Researcher: A phenylalanine sits on a target loop, in a stretch rich in lysines. The protein is an EndoU nuclease domain-containing protein from Bacillaceae, and the binder is a 78-residue minibinder.

Target: MKHIYHGEINWRGEAVGYHHESMMGGKIILGTEKKPDSNGVYEAKVEVEGKEKTFKSSFFPKEWDRVQVLQAINEAFENKKYIKGNRYSGVSASGIPIIICLNKKGTIITAFPVYKGG

Starting binder: MELVEEITFGGKTIEVWYDEEDGKPTSPIVAKLTHNGKTYTVDEELDENAEDAEQEFNQTANQAMDFVMYMQEEDEEQ

Folding the sequences together gives this model.
Amino acid sequence: MKHIYHGEINWRGEAVGYHHESMMGGKIILGTEKKPDSNGVYEAKVEVEGKEKTFKSSFFPKEWDRVQVLQAINEAFENKKYIKGNRYSGVSASGIPIIICLNKKGTIITAFPVYKGG
Amino acid sequence: MELVEEITFGGKTIEVWYDEEDGKPTSPIVAKLTHNGKTYTVDEELDENAEDAEQEFNQTANQAMDFVMYMQEEDEEQ
């Protein structure tokens, strides 16, 4: 079972960019990557089992490892603010805005960085 | 509602449904996951006033899909 409870790797393989996506889910589609923002966050289109996913995904900096991703999510969790539904927003120590989605028990279901480029 | 996404992953079928008029949502984003004859559903509201409407849509749709995946995993405990 893929473990997303701590933001390691989601079913899309997006938690730490392509460096840690050897788990299930997806591949970044070449030529769709947007230029990383000042925090190193980028967006790209992904394909899942051979089909292009309609909705772009955001990625933590490519050079980060899994520990750095988990640390950033935990940092954002400590200052999270409610947005709507099950969605919260916090900011990592490095200044990355991170959306964190919790279930009713307070478990992190998913988390992803907010791309500020463009 | 209109089907705006259909993905098969690990024997699971995930669908995303959404409805709009003149570029404004008239329904929540609805994600449905079907696996082993069971269906899981999540509704997530879009923020019509988001500064970046495309980003809001992408984030909300991806979140909804992540939630139905979580619901299926918790229910089936594989």

Modeller: That is the target's Phe55, which meets both the binder's sheet and its helix. Every structure and every effect on binding here is a computational judgement from a predicted interface, with nothing measured.

Researcher: What does T60I, in the binder's helix, do?

Modeller: It is predicted to be deleterious. Thr60 hydrogen-bonds to the target's Arg87, and the variant has no reliable pose. Isoleucine lacks a hydroxyl, so losing that bond is a plausible cause.

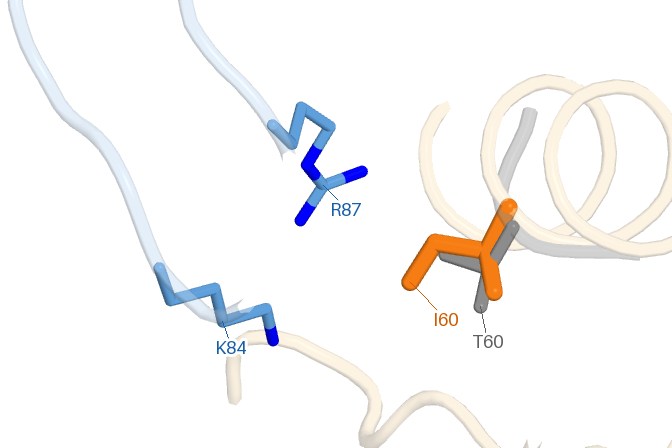
T60I near target Lys84 and Arg87, with the old side chain gray, the new one orange and target residues blue. Only one of the repeated predictions is pictured each time, with dashes for its possible hydrogen bonds; the text follows the consensus of the predictions, so the two can differ.

Researcher: And E5K, in the first strand?

Modeller: It comes out far behind in the prediction. Glu5 hydrogen-bonds to the side chain and backbone of target Thr54 and lies against Lys53 and Phe55. The variant cannot be placed confidently. Lysine probably fails as a hydrogen-bond acceptor while adding positive charge to an already basic loop.

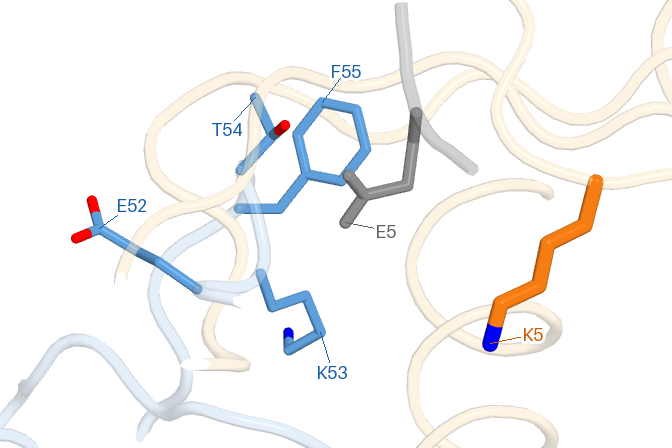
E5K overlaid on the earlier pose, with target Lys53, Thr54 and Phe55.

Researcher: How does F67I fare in the helix?

Modeller: It underperforms badly in silico. Phe67 rests on the target's Asn86, Cys101 and Ile109, whereas the variant's placement is uncertain. Isoleucine is also hydrophobic, but it is shorter and branches next to the backbone, which may fit this patch poorly.

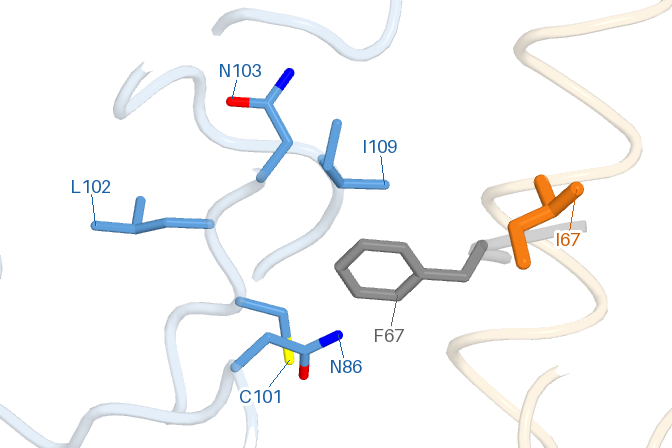
F67I overlaid on the earlier pose, with target Asn86, Cys101 and Ile109.

Researcher: What about E54Y, earlier in that helix?

Modeller: The swap is predicted to be strongly deleterious. Binder Glu54 has no consistent target contact, and the variant yields no dependable pose, so contacts do not explain this.

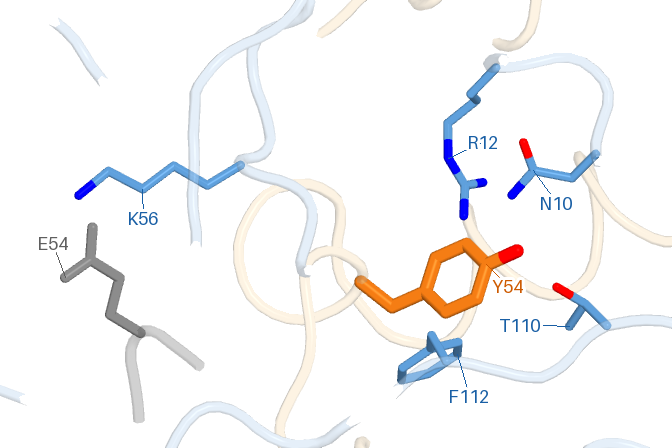
E54Y overlaid on the earlier pose, with target Arg12, Lys56 and Phe112.

Researcher: And E54R at the same position?

Modeller: It comes out behind in the prediction, again without a trustworthy pose. Both replacements remove a negative charge, so the acid may help near this basic surface, though that is only an inference.

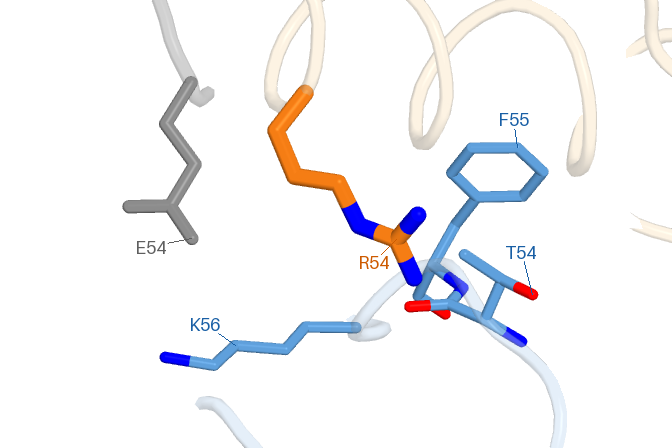
E54R overlaid on the earlier pose, with target Thr54, Phe55 and Lys56.

Researcher: Back at position 67, what does F67M give?

Modeller: It outperforms the start by a wide margin in silico and becomes the current lead. Met67 keeps only Ile109 among the phenylalanine's target partners. Elsewhere, binder Met69 reaches target Met23, while binder Phe9 leaves target Glu49 and binder Glu44 loses its hydrogen bond to target Asn86. A flexible, unbranched chain may let the helix settle better than either a rigid ring or isoleucine does.

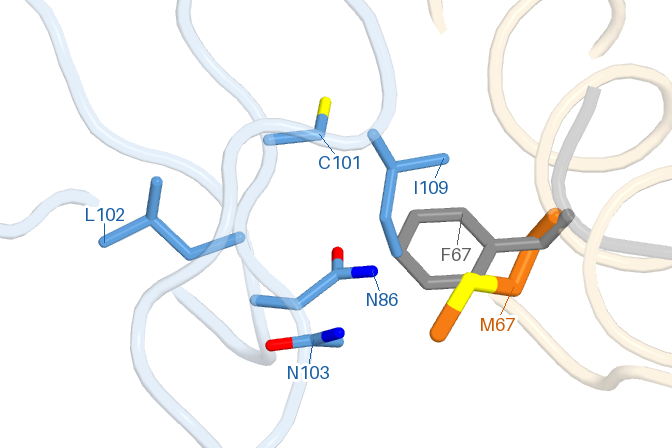
F67M with target Asn86, Cys101 and Ile109.

Researcher: With Met67 in place, how is D47E, in a binder loop?

Modeller: It underperforms the current lead in silico. Either acid only grazes the target's Ile83 and Lys84, so the contacts offer no explanation.

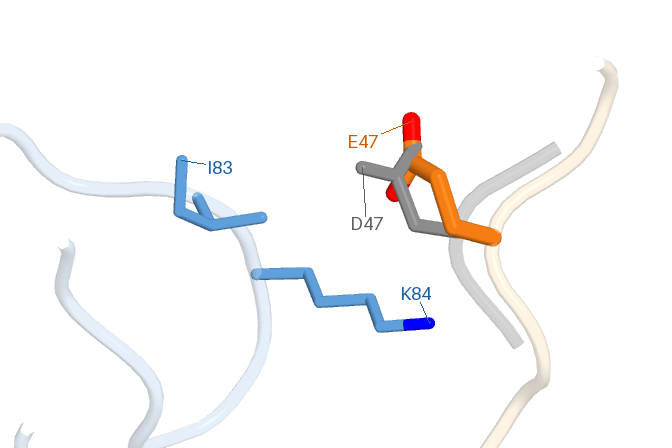
D47E with target Ile83 and Lys84.

Researcher: What happens with E45A/E56H/Q63Y, spanning that loop and the helix?

Modeller: The combination is predicted to be deleterious. Position 45 loses its backbone hydrogen bond to target Lys84, and His56 gives up the salt bridges that Glu56 makes with target Lys84 and Arg87. Tyr63 keeps the glutamine's hydrogen bond to target Asn86 but loses the one to Arg87. Binder Glu44 gains a salt bridge to Arg87, apparently too little compensation. No single swap can be blamed from this step.

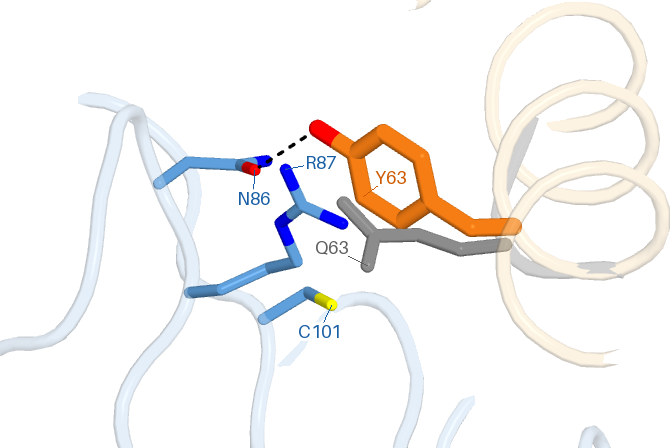
Q63Y with target Asn86, Arg87 and Cys101.

Researcher: How about A61G, in the middle of the helix?

Modeller: It comes out ahead in the prediction and is carried forward. Ala61 presses against target Phe55, which glycine scarcely reaches. Binder Ile29 now meets that ring, binder Phe57 meets target Thr54, and binder Glu54 forms a salt bridge with target Lys56. In exchange, binder Val4 loses its hold on target Thr54 and Phe55, and binder Ile7 leaves target Lys53. Glycine usually destabilizes a helix, but removing the methyl may give the ring room to seat better.

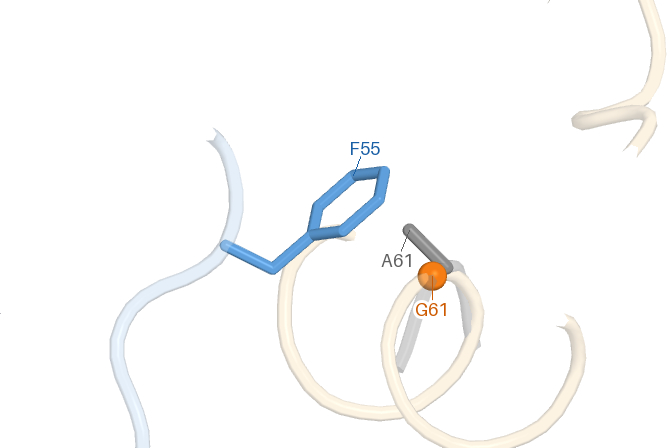
A61G with target Phe55.

Researcher: What does E5D/I7L/Q59H do, with swaps in the first strand and the helix?

Modeller: Together they are predicted to be beneficial, and all three join the current lead. Asp5 preserves the hydrogen bonds to target Thr54 but no longer lies against Lys53. Leu7 keeps target Met24 and Val48 and adds Lys51 and Lys53, whose long stems offer nonpolar surface. His59 extends the glutamine's contact with target Phe112 to Ile99 and Val114. Binder Phe9 also gains target Val48, while binder Asp66 leaves target His19. Broader packing may explain the gain, but the credit cannot be divided.

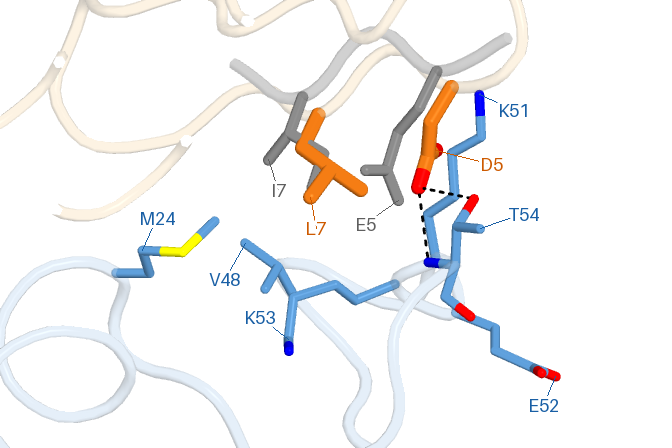
E5D/I7L with target Met24, Val48, Lys51, Lys53 and Thr54.

Researcher: And L7D/M65L/D66Y on that design?

Modeller: It comes out well behind in the prediction. Asp7 makes a salt bridge to target Lys51 but abandons Met24, Val48 and Lys53. Leu65 retains target Phe55 while losing Met24 and Lys53. Tyr66 trades hydrogen bonds to target His20 and Thr110 for one to the Gly17 backbone. Binder Asp5 and Phe57 also loosen from target Thr54. Lost hydrophobic packing is a likely cost, though the swaps are entangled.

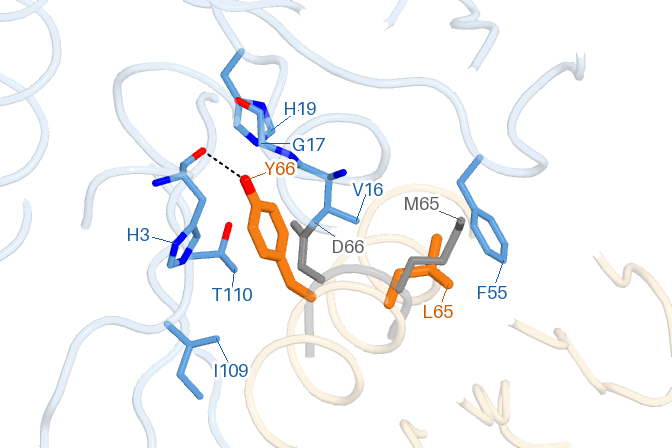
M65L/D66Y with target Gly17, Phe55 and Thr110.

Researcher: Does V4A, in the first strand, matter?

Modeller: It is predicted to be neutral, and the current lead keeps valine. Both residues merely brush target Thr54, so the larger side chain seems to add little here.

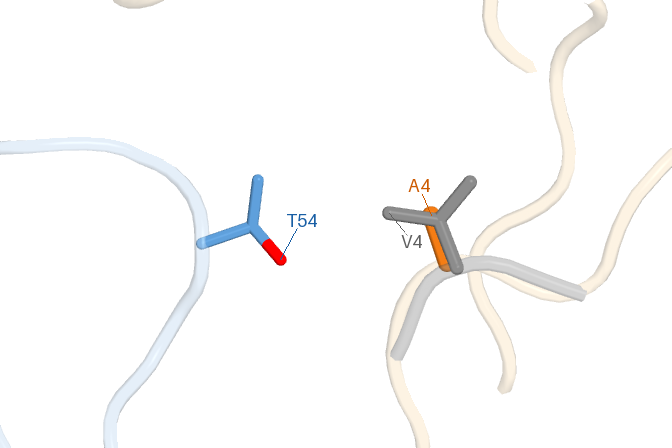
V4A with target Thr54.

Researcher: What of V16R, in the second strand?

Modeller: It underperforms heavily in silico. Arginine still touches target Phe55, as valine does, but binder Met65 loses that ring and binder Met67 loses its contact with target Asn86, present in the current lead. A long, charged side chain probably disturbs the nonpolar pocket around the phenylalanine.

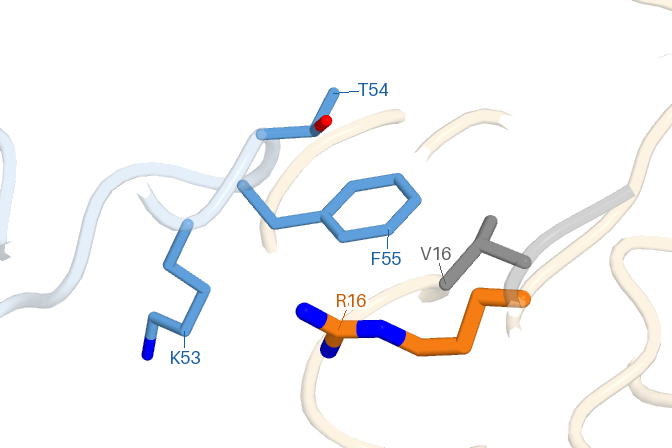
V16R with target Lys53, Thr54 and Phe55.

Researcher: How does F9M do in the first strand?

Modeller: This one comes out behind in the prediction. Phe9 covers target Met24 and Val48, while methionine reaches only Val48, and binder Leu7 loses Val48 too. The broad ring seems better able to hold this hydrophobic cluster together.

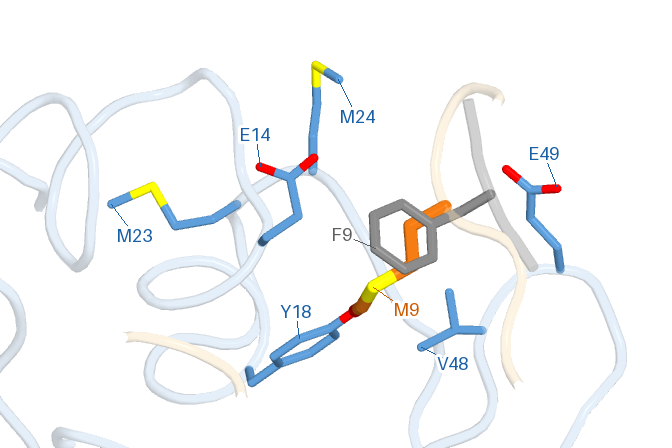
F9M with target Met24 and Val48.

Researcher: What about E56K by itself, in the helix?

Modeller: The prediction is that it is highly deleterious. The salt bridges to target Lys84 and Arg87 vanish, and the lysine finds no lasting partner. Binder Glu45 switches from a backbone hydrogen bond to a salt bridge with Lys84, without rescuing the design. Together with the earlier histidine variant, this suggests that the basic pair needs an acid opposite it.

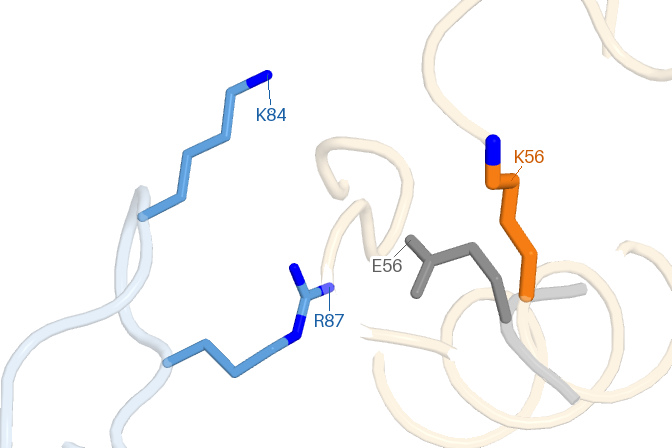
E56K with target Lys84 and Arg87.

Researcher: And L7M, back on the first strand?

Modeller: Methionine underperforms leucine in silico. Of the target's Met24, Val48, Lys51 and Lys53, it keeps only Lys53, although binder Asp5 gains a salt bridge to Lys51. A compact, branched hydrophobe appears to fill this spot better. As with the aspartate variant, a new charge pair does not seem to repay lost packing.

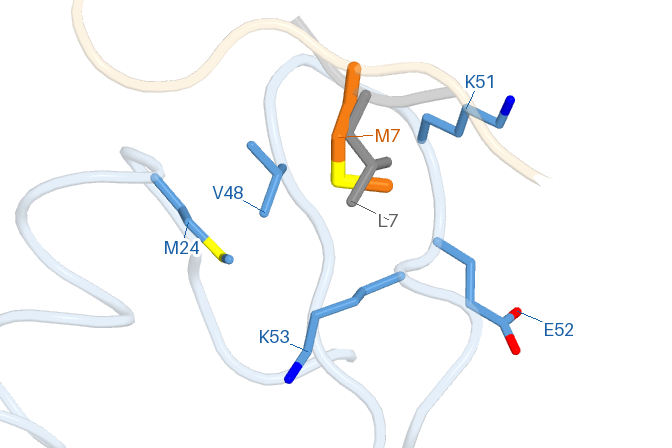
L7M with target Met24, Val48, Lys51 and Lys53.

Researcher: How does D5L/D47Q/Y70W turn out, across strand, loop and helix?

Modeller: It comes out far behind in the prediction, with no credible pose. Leucine cannot reproduce Asp5's side-chain hydrogen bonding to target Thr54. Tryptophan lacks the hydroxyl of Tyr70, which hydrogen-bonds to target Asn103 and rests on Ile109. Asp47 has only a glancing contact with target Lys84. Any of these swaps could contribute.

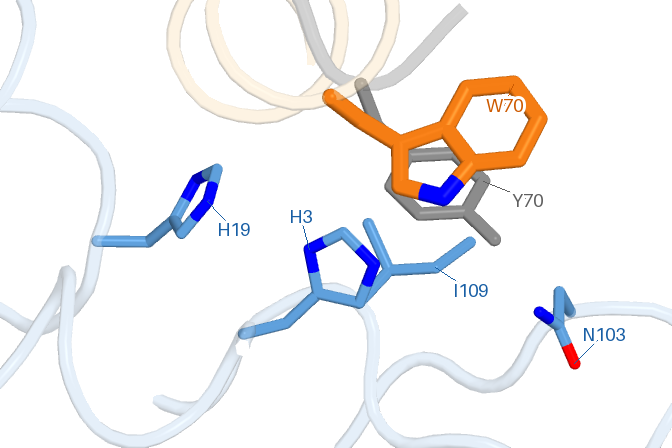
Y70W overlaid on the earlier pose, with target Asn103 and Ile109.

Researcher: What does N58D do in the helix?

Modeller: It comes out level in the prediction and is not adopted. Like asparagine, Asp58 lies against target Phe55 and Lys56 and hydrogen-bonds to the Lys56 backbone. It adds a salt bridge to that lysine but sits near the target's negative Glu43, so attraction and repulsion may cancel.

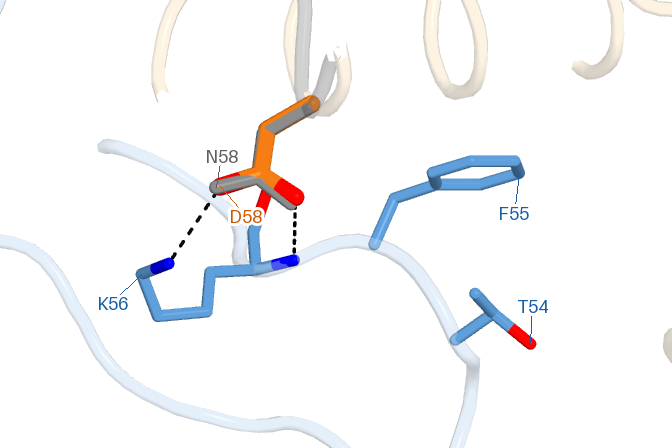
N58D with target Phe55 and Lys56.

Researcher: And D66Y on its own?

Modeller: That swap is predicted to be neutral, so Asp66 stays. Tyrosine gives up the hydrogen bonds to target His20 and Thr110, but still lies against both, adds Phe112 and Glu21, and hydrogen-bonds to Glu21. This looks like an even trade. It also suggests that the large loss with L7D/M65L/D66Y involves the other swaps, alone or in combination with the tyrosine.

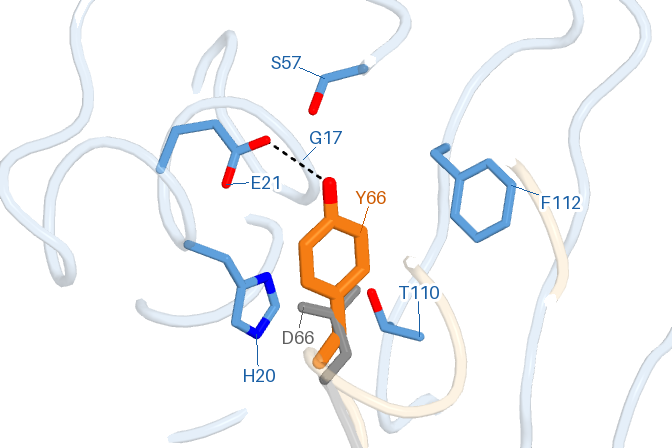
D66Y with target His20, Glu21, Thr110 and Phe112.

Researcher: Which design is best overall?

Modeller: The one carrying E5D/I7L/Q59H/A61G/F67M. It far outperforms the start in silico, and its interface is predicted with confidence.

Final binder: MELVDELTFGGKTIEVWYDEEDGKPTSPIVAKLTHNGKTYTVDEELDENAEDAEQEFNHTGNQAMDMVMYMQEEDEEQ

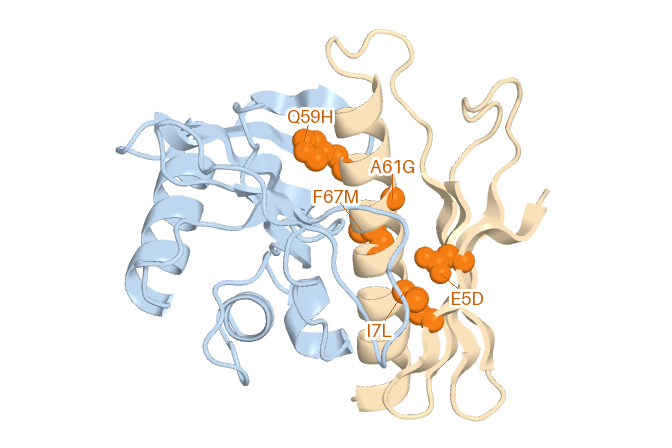
The whole final complex, with the target pale blue, the binder pale orange and side chains that differ from the start as orange spheres.

Researcher: So what does this target want from a binder?

Modeller: The predictions favor a nonpolar pocket for target Phe55, lined by binder Val16, Ile29, Phe57 and Met65, with glycine leaving room at 61. Target Met24 and Val48 suit leucine at binder position 7 and an aromatic ring at 9. Target Ile109 suits a flexible methionine at 67, with binder Tyr70 alongside. Binder His59 covers the patch around target Phe112, though its individual contribution is untested.

On the polar side, they favor an acid at binder position 5 for target Thr54, at 54 for target Lys56, and at 56 for target Lys84 and Arg87, with binder Thr60 also bonding to Arg87. Binder positions 4, 58 and 66 tolerate the substitutions tried. The predictions argue against positive charge at 5, 16, 54 or 56, isoleucine at 60 or 67, and giving up hydrophobic packing to gain a salt bridge.